Engineer: The target is a ParB/Sulfiredoxin domain-containing protein from Actinomycetes.

Target sequence: MKRQPFPLADQVPDQLRGVLLDFWWDAERPWQLDLPVTRFPVERLCWQLDLPMWAVHGVPFQVSPAQVAAAPDRYPVQHARTMAADLRYPLHIAWLTGRPTVLDGVHRLLGAQLAGHPTVLVKVVPDDRFDDFAVPAP

Starting minibinder: GLVKVSKKVAKELIKKLKAMKKEIKAVLKETSKAKSKVAKKLRKALRKLKKDIEKAIKKLENGEKVSIKMIKWLIAAHRFFMLLLYIR

Folding the sequences together gives this model.
Amino acid sequence: MKRQPFPLADQVPDQLRGVLLDFWWDAERPWQLDLPVTRFPVERLCWQLDLPMWAVHGVPFQVSPAQVAAAPDRYPVQHARTMAADLRYPLHIAWLTGRPTVLDGVHRLLGAQLAGHPTVLVKVVPDDRFDDFAVPAP
Amino acid sequence: GLVKVSKKVAKELIKKLKAMKKEIKAVLKETSKAKSKVAKKLRKALRKLKKDIEKAIKKLENGEKVSIKMIKWLIAAHRFFMLLLYIR
Repeated sequence: MKRQPFPLADQVPDQLRGVLLDFWWDAERPWQLDLPVTRFPVERLCWQLDLPMWAVHGVPFQVSPAQVAAAPDRYPVQHARTMAADLRYPLHIAWLTGRPTVLDGVHRLLGAQLAGHPTVLVKVVPDDRFDDFAVPAP
Repeated sequence: GLVKVSKKVAKELIKKLKAMKKEIKAVLKETSKAKSKVAKKLRKALRKLKKDIEKAIKKLENGEKVSIKMIKWLIAAHRFFMLLLYIR
């Protein structure tokens, strides 16, 4: 299956290169993988919280999770999502560029950090499974 | 690939596609005054997706044959944009 760049791939800030998957993928398909749930240190994932990965007023790549946490009144939508995040559900992570990287669940990661949790539940997605959730051209 | 789906399945698909269209329209409205290159490209991609959703809805409403692969693609594409904007 051929991976396709998503429509905004050329607009991803340099800071997010190697942090976001650069191909179009279906967020529901990783849940279909029967991956073990394990605990993983929050501190090893927190480097992402300083990156401008979240949207503001519908425009992507505008604000970091750390900025949202520091100014919740300024970023009420992203703050509310963080407060509503359900830590019973594991994050999806992968090793990208030699780093443990959150593919899905950054609101849960921020919530875990703010609550002082030392670990968070994760599913580790192996690199050879990415074609299982890539979306091909029609 | 083109198949004629049952009336029950068509009704369910139309409902889902219309909800997706409504969410896309909301993002287009929310971003309408943003002038950045990323905002302009987002709107262009969303307008294309919205148009393709509208075509699928019309075919389903008229009882025409549709591509299930195309409908699945539209659902996955919509889910990807919502993930990019609101769920992550």

How does this design sit?

Analyst: All structures and binding effects here are computed, not measured. Binder helix 1 touches the target's His57 to Val59, while helix 2 meets target Pro7 to Gln11 and Val59 to Phe61. Helix 3 runs across the target's Phe6, Trp24 to Glu28 and Val135 to Pro138. The binder's terminal Arg88 reaches target Trp54, Leu103 and His107.

Engineer: What happens when the binder takes L42H and L83W?

Analyst: The pair is expected to enhance affinity, and this design becomes the template. In helix 2, His42 keeps leucine's contact with target Leu8, adds target Pro60 and hydrogen-bonds to the target's Gly58 backbone. In helix 3, Trp83 still lies against target Trp25 and Ala27 but also hydrogen-bonds to target Asp104. Both rings offer a donor that leucine lacks, so either could be helping.

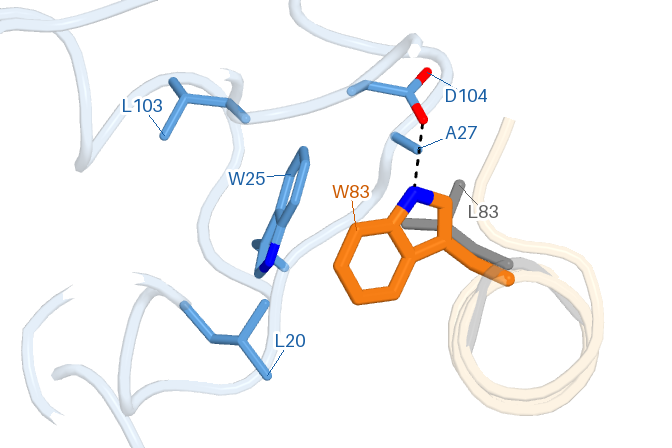
L83W near target Trp25, Ala27 and Asp104, with the old side chain gray, the new one orange and target residues blue. Here and below, any dashes link polar atoms that lie close in one sampled model; some don't hold up in repeat predictions, and the text doesn't count them.

Engineer: How about K37L, A77S and R88Q?

Analyst: The calculation favors them, and all three join the template. Helix 2's Leu37 still touches target Gln11, and helix 3's Ser77 still touches target Trp24. Terminal Gln88 keeps arginine's backbone bonds to target Gly105 and Val106, loses the one to target Asp104, and gains a hydrogen bond to the target's Met53 backbone and packing against target Trp54. The shorter, neutral amide may fit better, though its contribution is not isolated.

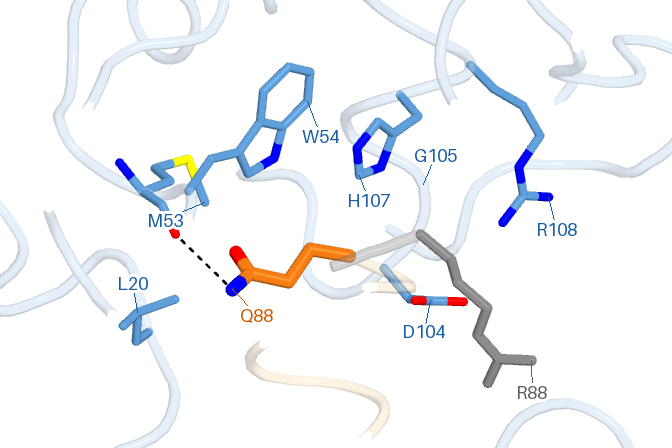
R88Q among target Met53, Trp54, Asp104 and Gly105.

Engineer: What do E30I, L37Y and F81H do?

Analyst: They are predicted to destabilize the complex. Ile30 in helix 1 and Tyr37 keep the existing contacts with target His57 and Gln11, respectively. In helix 3, His81 only grazes target Pro7, which phenylalanine rested against, and binder Thr31 loses target Val59. Thinner nonpolar packing may contribute.

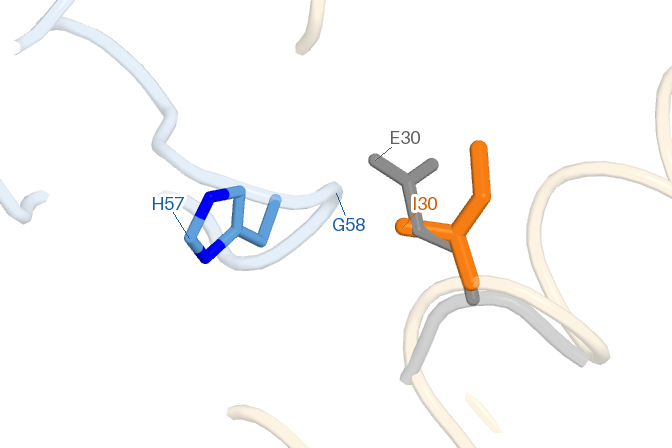
E30I beside target His57 and Gly58.

Engineer: And F80W with Y86K?

Analyst: Predicted affinity hardly moves, so the template stays. In helix 3, Trp80 keeps phenylalanine's contacts with target Phe6, Trp24 and Trp25 and adds target Pro7. Lys86 still lies against target Arg81, but the backbone hydrogen bond to it shifts to binder Leu85. The aromatic patch apparently has room for a larger ring.

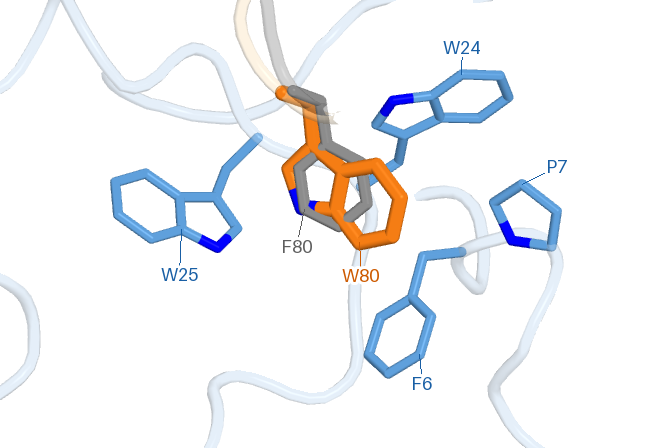
F80W with target Phe6, Pro7, Trp24 and Trp25.

Engineer: What comes of S36R, F80Y and F81L?

Analyst: This set is disfavored by the calculation. Arg36, in a loop, gains a hydrogen bond to target Gln62, and Tyr80 keeps phenylalanine's partners. However, Leu81 scarcely reaches target Pro7, and binder His42 loses its bond to target Gly58. The new hydrogen bond does not appear to cover the combined cost.

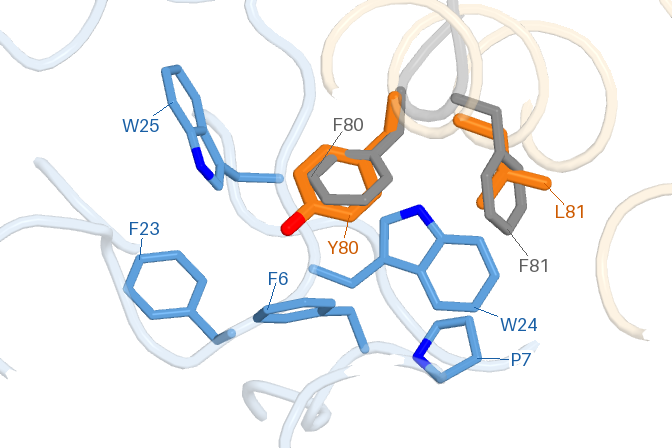
F80Y and F81L near target Phe6, Pro7, Trp24 and Trp25.

Engineer: How does a round with V38Y, A76P and I87F go?

Analyst: It is expected to reduce affinity sharply. In helix 2, Tyr38 spreads onto target Leu8, Pro60 and Phe61 but loses valine's backbone bond to target Gln11. In helix 3, Phe87 loses isoleucine's backbone bond to target His107. Pro76 keeps alanine's contacts with target Asp26 and Val135, yet proline lacks the amide hydrogen a helix needs and may distort it.

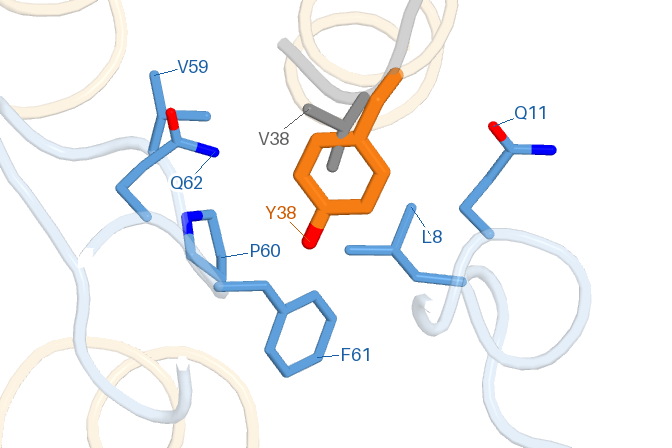
V38Y among target Leu8, Gln11, Pro60 and Phe61.

Engineer: What about E30S, S36N and R79Q?

Analyst: The complex is predicted to be strongly destabilized. Helix 3's Arg79 forms salt bridges with target Asp26 and Glu28, which neutral Gln79 only brushes. Ser30 largely withdraws from target His57, Asn36 makes only glancing contact, and binder Val38 loses target Gln11. Removing a positive charge beside those acids is a plausible cause, though not the only one.

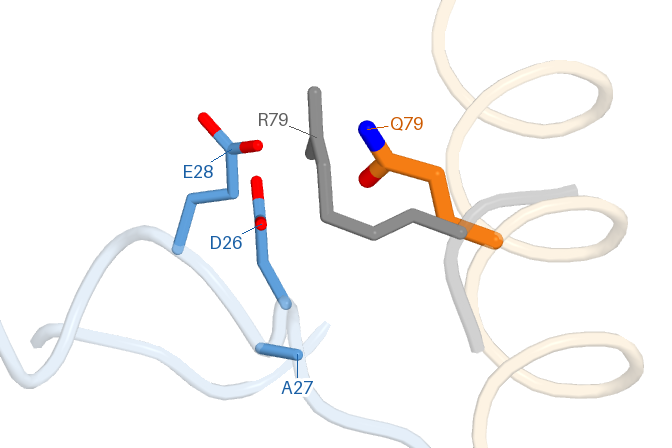
R79Q facing target Asp26 and Glu28.

Engineer: And A34L with A45P?

Analyst: The calculation heavily disfavors them. Loop residue 34 stays marginal near target Val59, and Pro45 touches target Pro7 as alanine did. Elsewhere, binder Val38 loses its packing and backbone bond with target Gln11. Proline may disturb helix 2 enough to displace that contact.

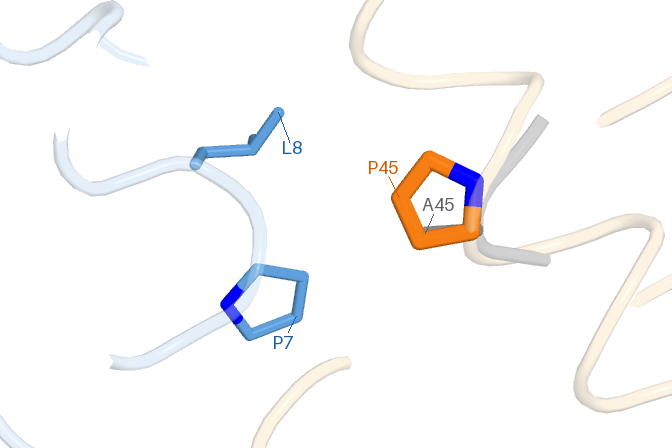
A45P next to target Pro7 and Leu8.

Engineer: What is the outcome for F80Y and Y86E?

Analyst: A large reduction in affinity is expected. Glu86 gains a salt bridge with target Arg81, and its backbone bonds to target His107 instead of that arginine. But Tyr80 loses target Trp24, and binder Gln88 leaves target Met53 and Trp54. Both Tyr80 designs are disfavored, so the hydroxyl may suit this nonpolar patch poorly, although it never appears as a lone change.

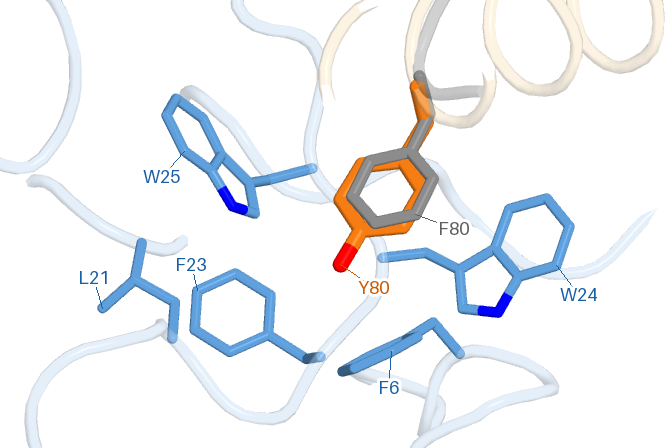
F80Y near target Phe6, Trp24 and Trp25.

Engineer: How do V38P and Q88H fare?

Analyst: They are predicted to destabilize the complex greatly. Pro38 still touches target Gln11 but loses the backbone hydrogen bond, which proline cannot donate. His88 keeps the bonds to target Met53 and Val106 while giving up target Trp54 and Gly105. Separate anchoring points seem to loosen together.

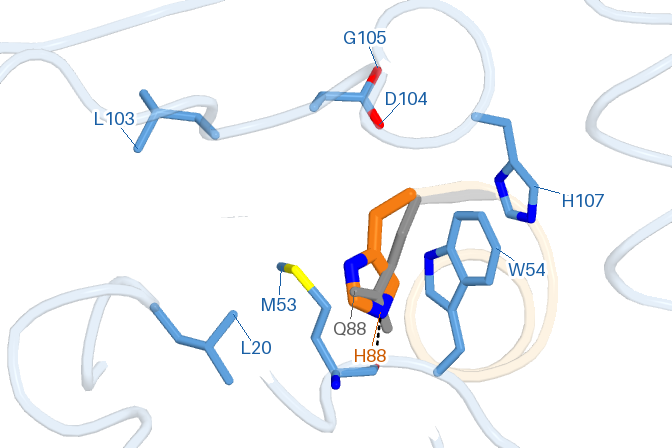
Q88H among target Met53, Trp54 and Gly105.

Engineer: What follows from A45M, S77N and Y86L?

Analyst: The calculation is essentially indifferent, and the template stands. Met45 extends from target Pro7 to Leu8, Asn77 stays against target Trp24, and Leu86 preserves tyrosine's packing and backbone bond with target Arg81. Binder Phe80 trades target Trp25 for Pro7. Position 86 apparently needs no aromatic ring.

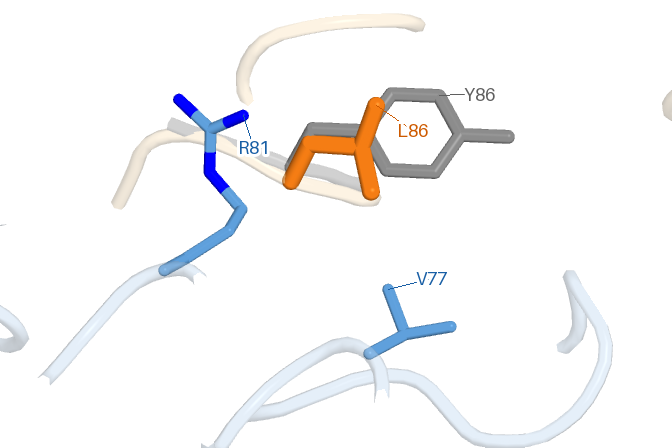
Y86L beside target Val77 and Arg81.

Engineer: And E30T, M70F and F80M?

Analyst: Expected affinity is about the same, so these are not kept. Thr30 holds on to target His57, and helix 3's Phe70 takes methionine's place against target Pro138. Met80 retains target Phe6, Trp24 and Trp25, suggesting that a flexible nonpolar chain can stand in for the ring.

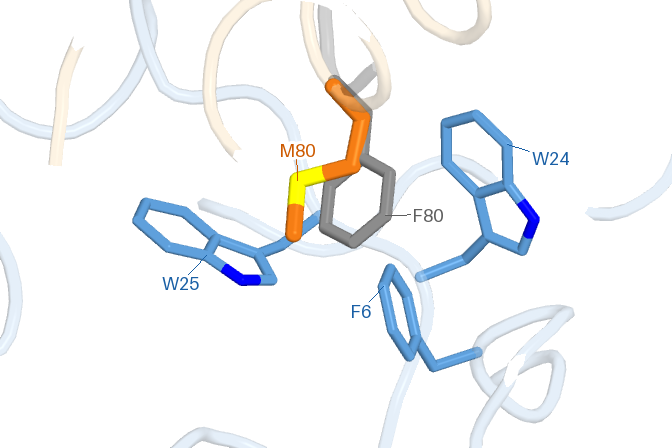
F80M against target Phe6, Trp24 and Trp25.

Engineer: What do A45V, A76G and W83Y bring?

Analyst: Together they are expected to reduce affinity. Val45 keeps target Pro7, but Gly76 gives up alanine's packing against target Asp26 and Val135, and glycine tends to weaken helices. Tyr83 packs like tryptophan, yet hydrogen-bonds to the target's Leu103 backbone rather than to Asp104. Either helix 3 change could be responsible.

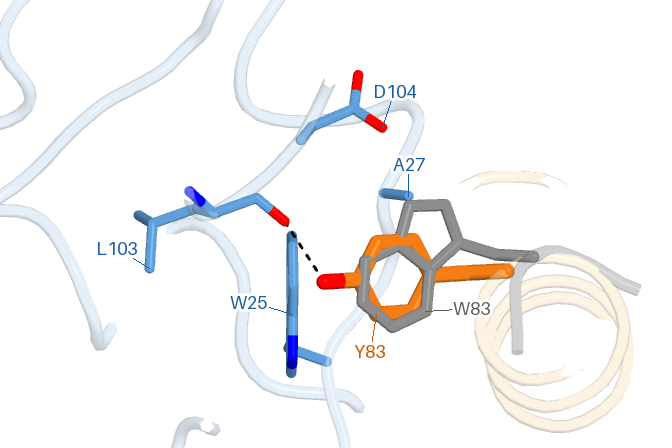
W83Y with target Trp25, Ala27, Leu103 and Asp104.

Engineer: How about T31S, A45V and W73Y?

Analyst: These are predicted to stabilize the complex, giving a new template. In helix 1, Ser31 keeps target Gly58 and lets go of Val59. Val45 only skims target Pro7 and Leu8, while helix 3's Tyr73 retains tryptophan's contacts with target Trp24, Val135 and Pro138. The contacts do not explain the gain. Val45 also appears in the disfavored previous round, so it guarantees nothing.

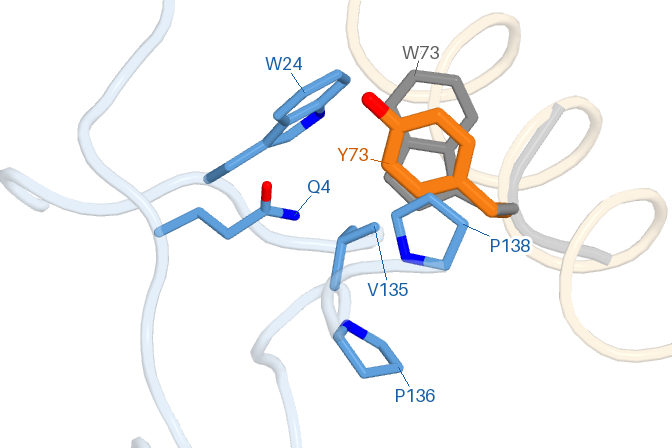
W73Y near target Trp24, Val135 and Pro138.

Engineer: What happens with E30Y, S36V and V45Y?

Analyst: The calculation disfavors the combination. Tyr30 keeps target His57 and Gly58, and Val36 remains peripheral. Tyr45 packs against target Pro7 and Leu8 and bonds to that proline's backbone. Meanwhile, binder Ala76, Phe80 and Leu84 lose target Asp26, Trp25 and Pro60, respectively. The added bulk may shift helix 3 out of place.

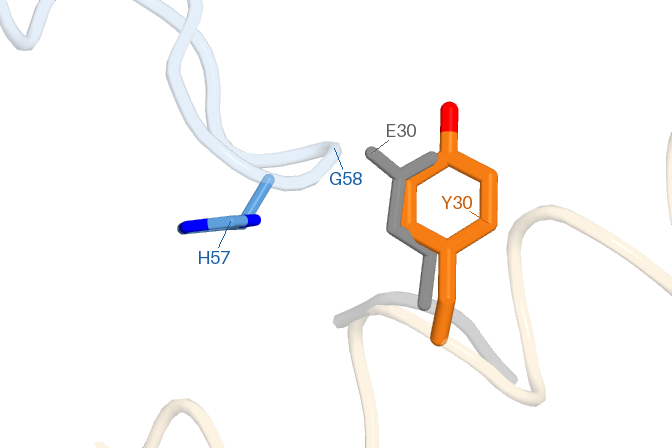
E30Y beside target His57 and Gly58.

Engineer: And E30R, S36G and I87L?

Analyst: They leave predicted stability roughly level, and the template is unchanged. Arg30 keeps target His57 but not Gly58, and Gly36 has no lasting contact. Leu87 exchanges the backbone bond to target His107 for packing against target Arg81. Binder Val38 also loses its bond to target Gln11, so neither bond looks indispensable.

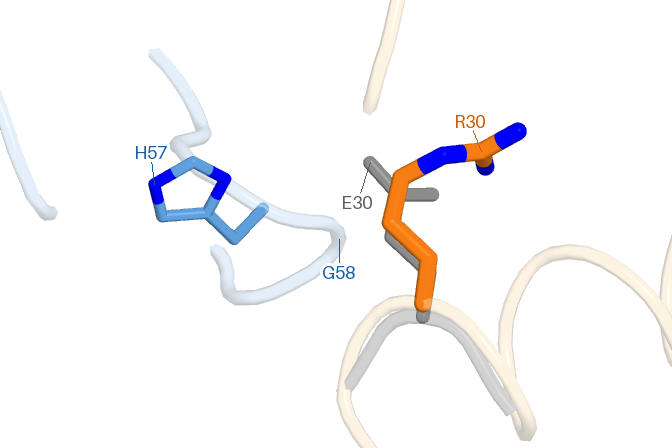
E30R near target His57 and Gly58.

Engineer: What about L37I, K69S and F81N?

Analyst: No real shift in affinity is expected, so none carries forward. Ile37 still meets target Gln11. In helix 3, Ser69 loses target Pro138, and Asn81 loses target Pro7 and Trp24. Binder Val38 and Leu85 pick up target Pro60, perhaps compensating. This cautions against blaming position 81 alone in the His81 and Leu81 rounds.

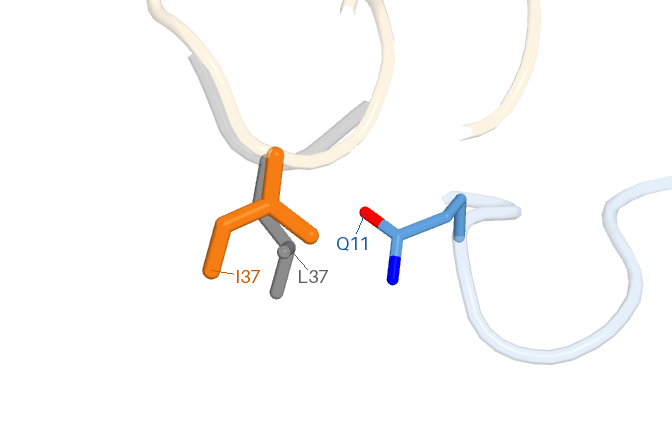
L37I next to target Gln11.

Engineer: How do E12K, A34E and Q88L turn out?

Analyst: They are neither favored nor disfavored by the calculation, and the template remains. Position 12 in helix 1 has no stable target contact either way. Glu34 gains a hydrogen bond to target His57 and packs against it and target Val59. Leu88 trades glutamine's bonds to target Met53 and Gly105 and its contact with target Trp54 for packing against target Leu20 and Met53. Gains and losses may cancel.

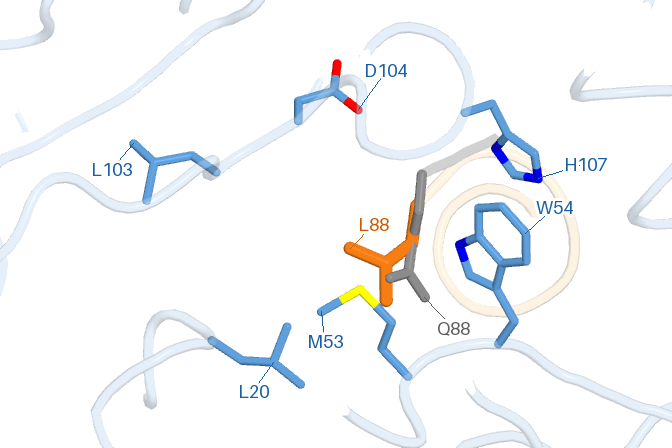
Q88L among target Leu20, Met53 and Trp54.

Engineer: Which design is best overall?

Analyst: The template carrying T31S, K37L, L42H, A45V, W73Y, A77S, L83W and R88Q. It is expected to enhance affinity greatly over the start, and its interface is predicted with confidence.

Final sequence: GLVKVSKKVAKELIKKLKAMKKEIKAVLKESSKAKSLVAKKHRKVLRKLKKDIEKAIKKLENGEKVSIKMIKYLIASHRFFMWLLYIQ

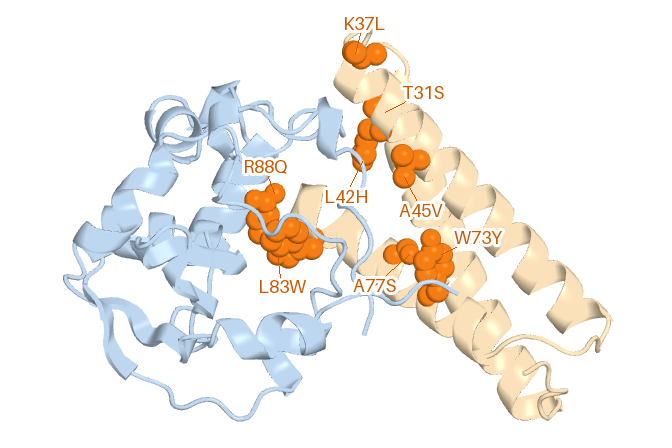
The whole final complex, with the target pale blue, the binder pale orange and side chains that differ from the start as orange spheres.

Engineer: What does this target want from a binder?

Analyst: The predictions favor an intact helix 3 presenting nonpolar surface. That means binder Tyr73 against target Trp24, Val135 and Pro138, phenylalanine, tryptophan or methionine at 80 against target Phe6, Trp24 and Trp25, and Leu84 against target Pro60 and Phe61. They also favor well-placed polar groups: binder His42 bonding to target Gly58, Trp83 to target Asp104, Gln88 to target Met53, and positively charged Arg79 facing target Asp26 and Glu28. Binder Val38 holds helix 2 against target Gln11.

The calculation disfavors designs with proline at binder positions 38, 45 or 76, glycine at 76, tyrosine at 38, 45 or 80, glutamine at 79 or glutamate at 86. These changes all come in groups, so individual blame is uncertain. Overall, the predictions favor adding a contact while preserving the surrounding fit, since even a new hydrogen bond or salt bridge can accompany a loss in predicted affinity.